Editing a minibinder against chorismate mutase

The target is chorismate mutase from Formicincola oecophyllae: MAKPLSREEALAEIDRLRHGIDCIDAALVYMVAERFRCTGEIGAIKARAALPPVDEAREGRQKARLAKLAAEAGLSPDVVEGLFRYMTTEAVRRHREIAARTQQATPPAKPA

The starting design is a 76-residue minibinder: MSPLAKAILKGIEDIVDGVPSMSDKELKKAMNEVVDGFKAVHDNADKLTLDERTLLYSALAGALAKLLAQEDKNHQ

This is the structural model for those sequences.
Amino acid sequence: MAKPLSREEALAEIDRLRHGIDCIDAALVYMVAERFRCTGEIGAIKARAALPPVDEAREGRQKARLAKLAAEAGLSPDVVEGLFRYMTTEAVRRHREIAARTQQATPPAKPA
Amino acid sequence: MSPLAKAILKGIEDIVDGVPSMSDKELKKAMNEVVDGFKAVHDNADKLTLDERTLLYSALAGALAKLLAQEDKNHQ
Repeated sequence: MAKPLSREEALAEIDRLRHGIDCIDAALVYMVAERFRCTGEIGAIKARAALPPVDEAREGRQKARLAKLAAEAGLSPDVVEGLFRYMTTEAVRRHREIAARTQQATPPAKPA
Repeated sequence: MSPLAKAILKGIEDIVDGVPSMSDKELKKAMNEVVDGFKAVHDNADKLTLDERTLLYSALAGALAKLLAQEDKNHQ
């Protein structure tokens, strides 16, 4: 059995774990920002090629891949799906915004 | 690889090489330096290629994981 912790020992252990969480959170924020940098580049390509902001086949493959990763990591699939749904929704919003700005600055070729 | 990417990578490698001998105080400082590394890659993203950013973020994530694992080991 683990020895009961004094109040001081418990607070020190919690502080150590919270600092670790803060570092993990910072890494997550910057990785999310990099993800948006990448999807932003994709959005610019889509706008120049008059491709739609949503690619349902890609979204299906991504959802399947993320479900597999969640299982391997021992994470609830609902938590992982929810997290990536927020990021995907925001990426599509930005793709529409990029398309609108590209329309104003450089008129698109007539769609087929 | 660009000089900037090489400089950031060297900093990460120096941290990783030191991990087995770090005290708890040194681990906390090193984790903060890894966080600063994420910020440095982000702040300099326009000066780095996609491949360079991918490499550096992967190395930073690995360094953080090693630091966390070592901290956990020290508390067993």

The site is a helical stretch of the target from E13 to E41. Its middle is largely nonpolar (G20, C23, I24, A26, A27, Y30, M31), flanked by E13, D15, R16 and H19 at one end and E34, R37 and E41 at the other. The binder meets it with helices 2 and 3. All structures and binding changes here are computed, and none is confirmed by measurement. Each trial edits the running best, initially the starting design.

Trial 1. Once Y57R is introduced, the design is predicted to become a much weaker binder. Binder Y57, on helix 3, lies against target M31 and E34, and the variant has no reliable docked structure. Arginine could in principle pair with E34, but losing the ring and placing a charge beside methionine probably costs more.

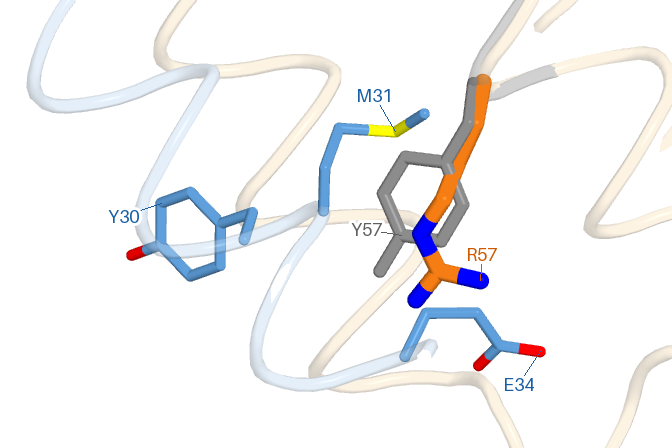
Y57R near target Y30, M31 and E34, with the old side chain gray, the new one orange and target residues blue. Here and below, any dashes link polar atoms that lie close in one sampled model; the text goes by what most predictions agree on, which may be fewer bonds.

Trial 2. The predicted interface for M31V with Y57F is far worse than that of the running best. Binder M31, on helix 2, rests on target H19. Valine shortens its reach, while phenylalanine removes the hydroxyl at binder 57. The complex cannot be modelled with confidence, and either change could be responsible.

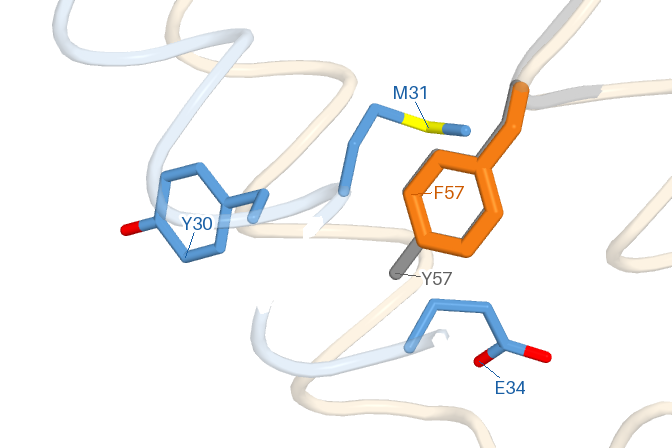
Y57F, overlaid on the earlier design's pose, near target Y30, M31 and E34.

Trial 3. The variant with K39N and R53S, set against the running best, is expected to bind much more weakly. Binder K39 leans on target Y30, and binder R53 forms salt bridges with target E34 and E41. Both replacements are short and neutral, so the lack of a dependable pose may reflect lost reach and charge pairing.

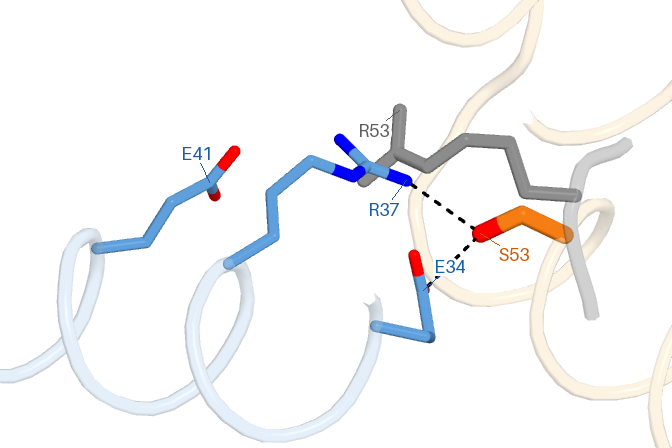
R53S near target E34, R37 and E41.

Trial 4. For N32F with D46E, the predicted binding verdict is unfavorable. On helix 2, binder 32 trades its hydrogen bond to target H19 for packing against it. Binder 46 keeps its charge but loses its salt bridge, now only grazing target R37. Binder M31 gains contact with target C23, which apparently does not offset the polar losses.

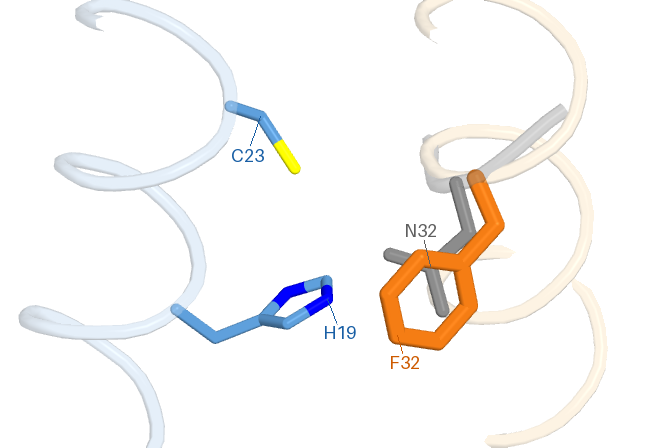
N32F near target H19 and C23.

Trial 5. With L68H introduced, the modelled binding becomes weaker. Binder L68, on helix 3, sits against target I24. Histidine keeps that contact, adds packing on target G20 and hydrogen-bonds to its backbone. The added contacts do not explain the decline, though burying a polar ring on this nonpolar patch may be costly.

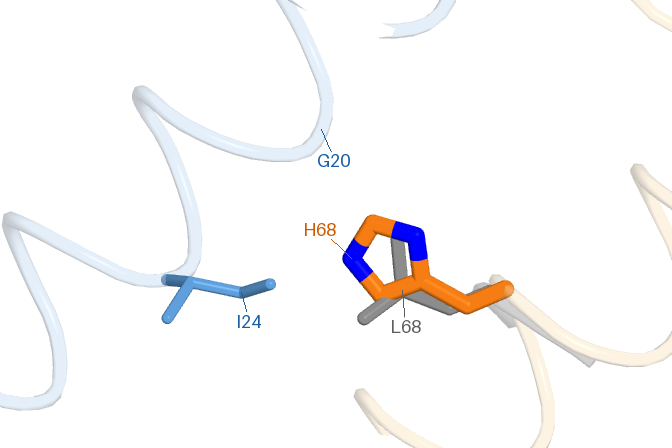
L68H near target G20 and I24.

Trial 6. The computed interface for F38W is worse than that of the running best. Binder F38, on helix 2, fits against target A27, Y30 and M31. Tryptophan keeps the first two but loses the methionine, suggesting that the larger ring cannot settle into the same space.

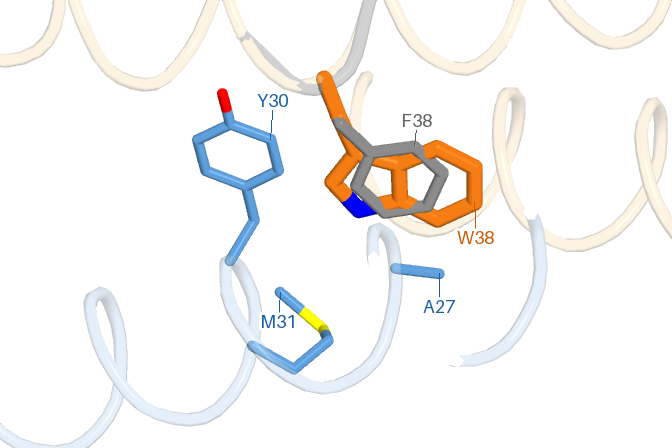
F38W near target A27, Y30 and M31.

Trial 7. The variant with V35N and A45L is predicted to be a far weaker binder than the running best. On helix 2, binder V35 covers target C23 and A26, and binder A45 adjoins target R37. No trustworthy pose emerges. An amide on a nonpolar patch and extra bulk beside the arginine are both plausible causes.

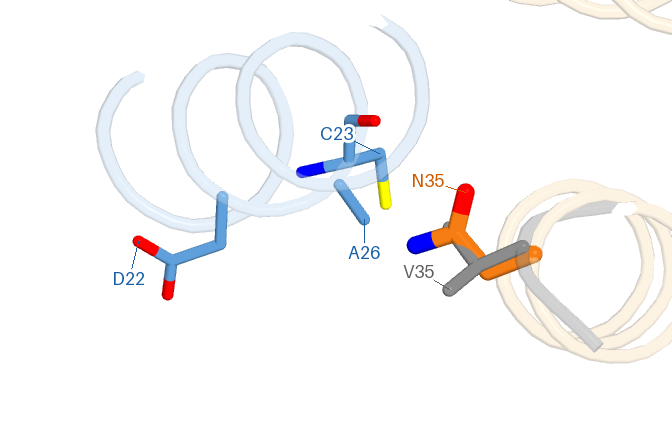
V35N near target D22, C23 and A26.

Trial 8. Looking at M31I with L50W, the computed verdict on binding is strongly unfavorable. Isoleucine replaces the flexible binder methionine beside target H19 with a branched chain. Tryptophan adds bulk on helix 3, where binder L50 only skims target E34 and C38. The docking is too uncertain to show which matters.

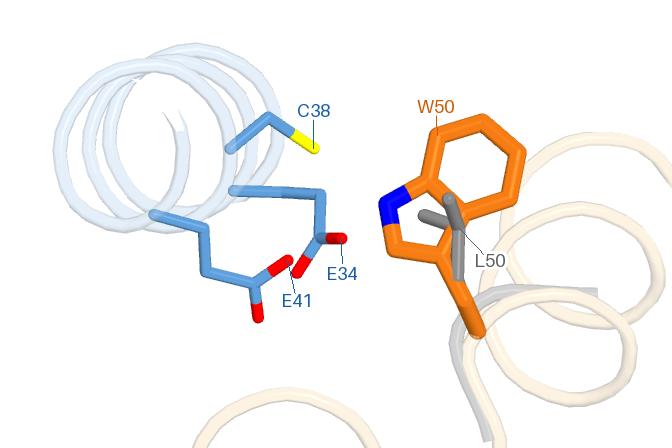
L50W, overlaid on the earlier design's pose, near target E34, C38 and E41.

Trial 9. Once L68I and E71K are introduced, predicted binding is neither tighter nor weaker. Binder I68 still meets target I24. Binder K71 lies along target R16 but loses the salt bridge that glutamate made. Neighboring binder D72 now pairs with R16, and binder M31 reaches target C23, which may compensate. Neither edit is kept.

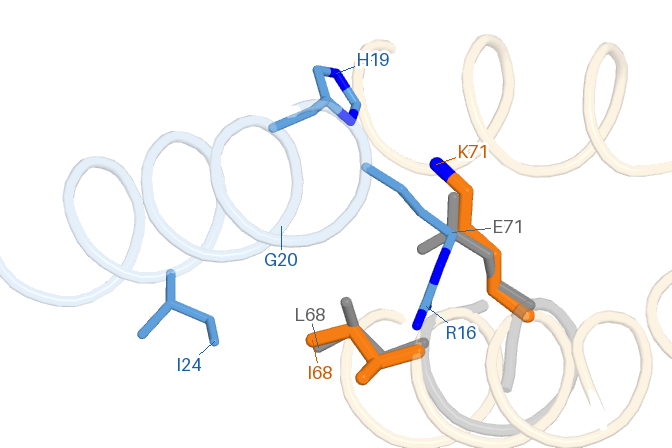
E71K and L68I near target R16, H19, G20 and I24.

Trial 10. The modelled interface for V35I with D72Y is far poorer than that of the running best. Isoleucine enlarges the binder side chain facing target C23 and A26, while tyrosine replaces a binder acid at the edge of target R16. The variant has no convincing placement. Crowding or the lost charge could account for this.

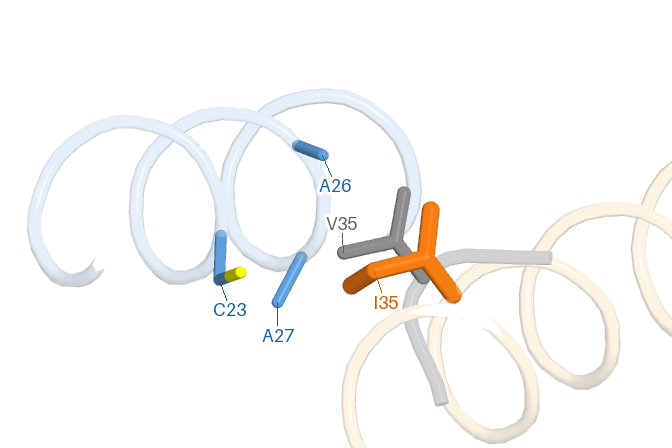
V35I near target C23, A26 and A27.

Trial 11. The variant with M31I and D46E, set against the running best, is a much weaker binder in the prediction. The edits alter the binder residues facing target H19 and R37, and no reliable complex results. D46E retained a pose in trial 4, whereas both M31I variants lack one. That casts suspicion on isoleucine without isolating it.

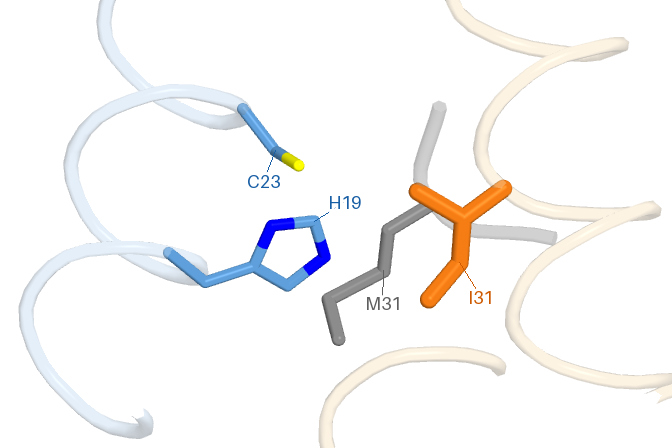
M31I near target H19 and C23.

Trial 12. For E71D, the predicted binding verdict is favorable. Like glutamate, aspartate at binder 71 lies against target R16 and forms a salt bridge with it. The unchanged pairing does not explain the gain, though the shorter chain may give up less flexibility on binding. In this model, binder M31 also touches target C23 and binder L68 touches target G20, while binder K28 lacks its earlier salt bridge to target D15. E71D is carried forward into the running best.

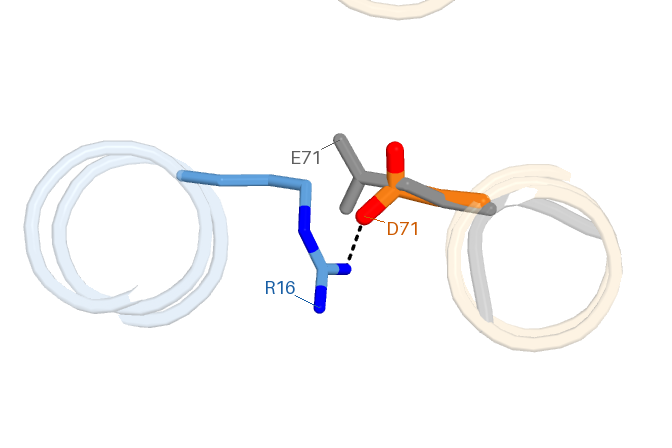
E71D beside target R16.

Trial 13. With H42G and A45M introduced, the design is expected to become a far weaker binder. Glycine at binder 42 gives up the contact with target Y30 and may loosen helix 2. Binder M45 still touches target R37, but binder D46 loses its salt bridge to that arginine, perhaps through crowding.

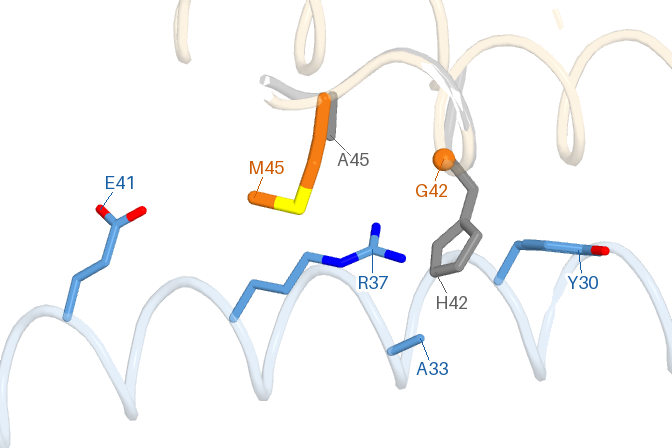
A45M and H42G near target Y30, A33, R37 and E41.

Trial 14. The predicted interface for M31E with L68F is worse than that of the running best. Binder E31 hydrogen-bonds to target H19, replacing methionine's packing on target H19 and C23. Binder F68 covers target G20 and I24, as leucine does. Binder K28 regains its bridge to target D15, while binder H75 loses a hydrogen bond to target E13. Lost nonpolar contact may contribute, but the edits cannot be separated.

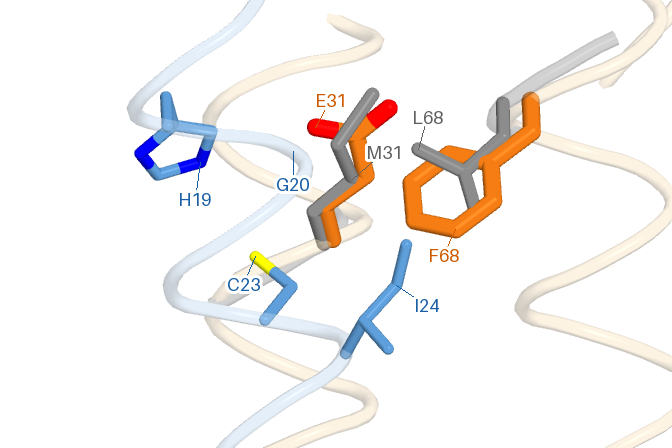
L68F and M31E near target H19, G20, C23 and I24.

Trial 15. The variant with K28R and L50H is predicted to be a stronger binder than the running best. On helix 2, binder R28 keeps lysine's packing on target H19 and restores the salt bridge to target D15. Binder H50 only brushes target C38. Arginine's long reach and broad charged group offer a plausible explanation, although neither edit is tested alone. Both are carried forward.

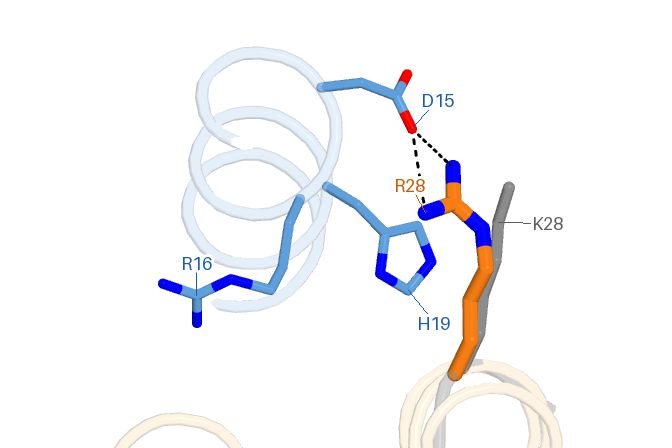
K28R near target D15, R16 and H19.

Trial 16. Looking at F38V with L68R, the modelled binding verdict is strongly unfavorable. Valine removes the binder ring that spans target A27, Y30 and M31, and arginine brings charge to the position over target G20 and I24. No credible pose remains, plausibly because both changes disturb the nonpolar center.

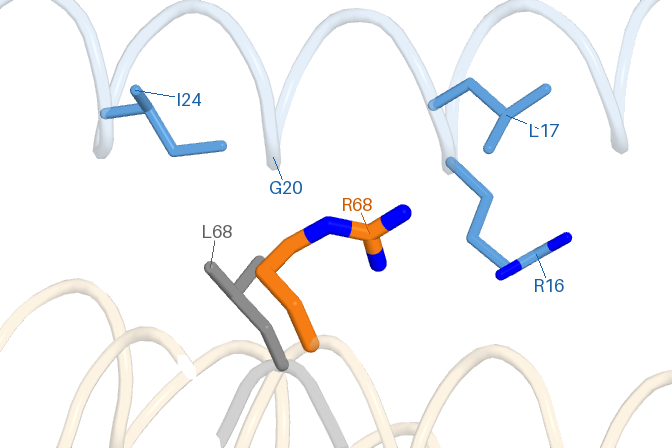
L68R near target R16, L17, G20 and I24.

Trial 17. Once R53N and Y57W are introduced, predicted binding becomes much weaker. Binder N53 loses the salt bridges to target E34 and E41, and binder D46 loses its bridge to target R37. Binder W57 adds target Y30 to its contacts with target M31 and E34. The extra packing seems unable to replace the charge network, and the larger ring may itself disturb it.

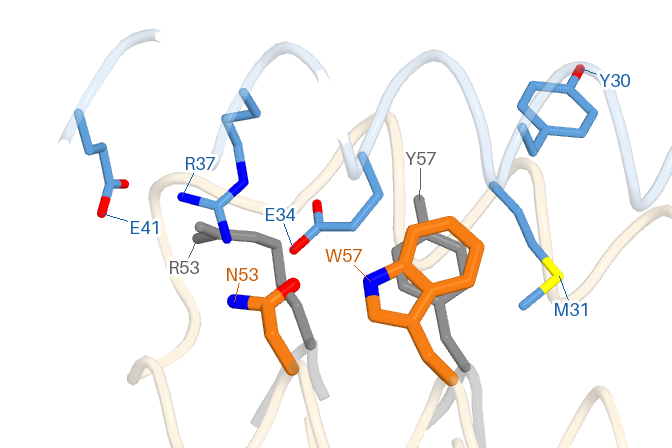
Y57W and R53N near target Y30, M31, E34, R37 and E41.

The overall best is the trial 15 design, carrying K28R, L50H and E71D: MSPLAKAILKGIEDIVDGVPSMSDKELRKAMNEVVDGFKAVHDNADKLTHDERTLLYSALAGALAKLLAQDDKNHQ

Its interface is modelled with confidence, and it is predicted to bind far better than the start. Binder D72 joins D71 in pairing with target R16, while binder H75 rests on that arginine without its original hydrogen bond to target E13.

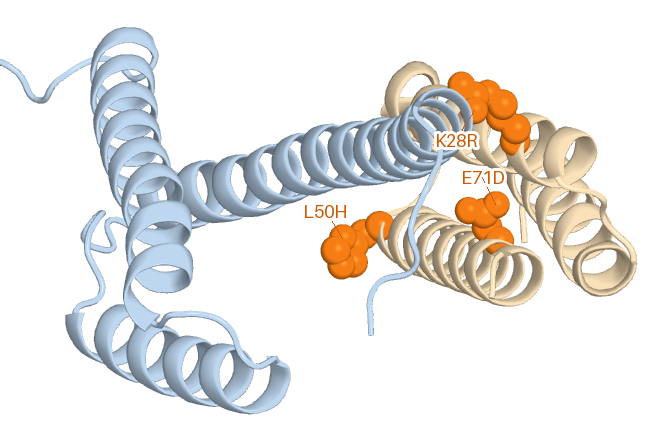
The final complex, with the target pale blue, the binder pale orange and side chains that differ from the start as orange spheres.

Against this target, the predictions favor a closely fitted nonpolar center. Binder F38 covers target A27, Y30 and M31, binder V35 covers target C23 and A26, and binder Y57 meets target M31 and E34. Binder L68 and the untested L64 lie over target I24. Single edits argue against tryptophan at binder 38, arginine at 57 and histidine at 68.

Around that center, the predictions favor complementary charges: arginine at binder 28 for target D15, aspartates at binder 71 and 72 for target R16, aspartate at binder 46 for target R37, and arginine at binder 53 for target E34 and E41. They also favor keeping binder M31 and N32 beside target H19, and binder K39 and H42 beside target Y30. Apart from E71D, these preferences rest on paired edits and are less certain. The same caution applies to avoiding branched side chains at binder 31, added bulk at 35 or 45, and short neutral residues at 53. Throughout, an added contact or hydrogen bond is not by itself a sign of better predicted binding.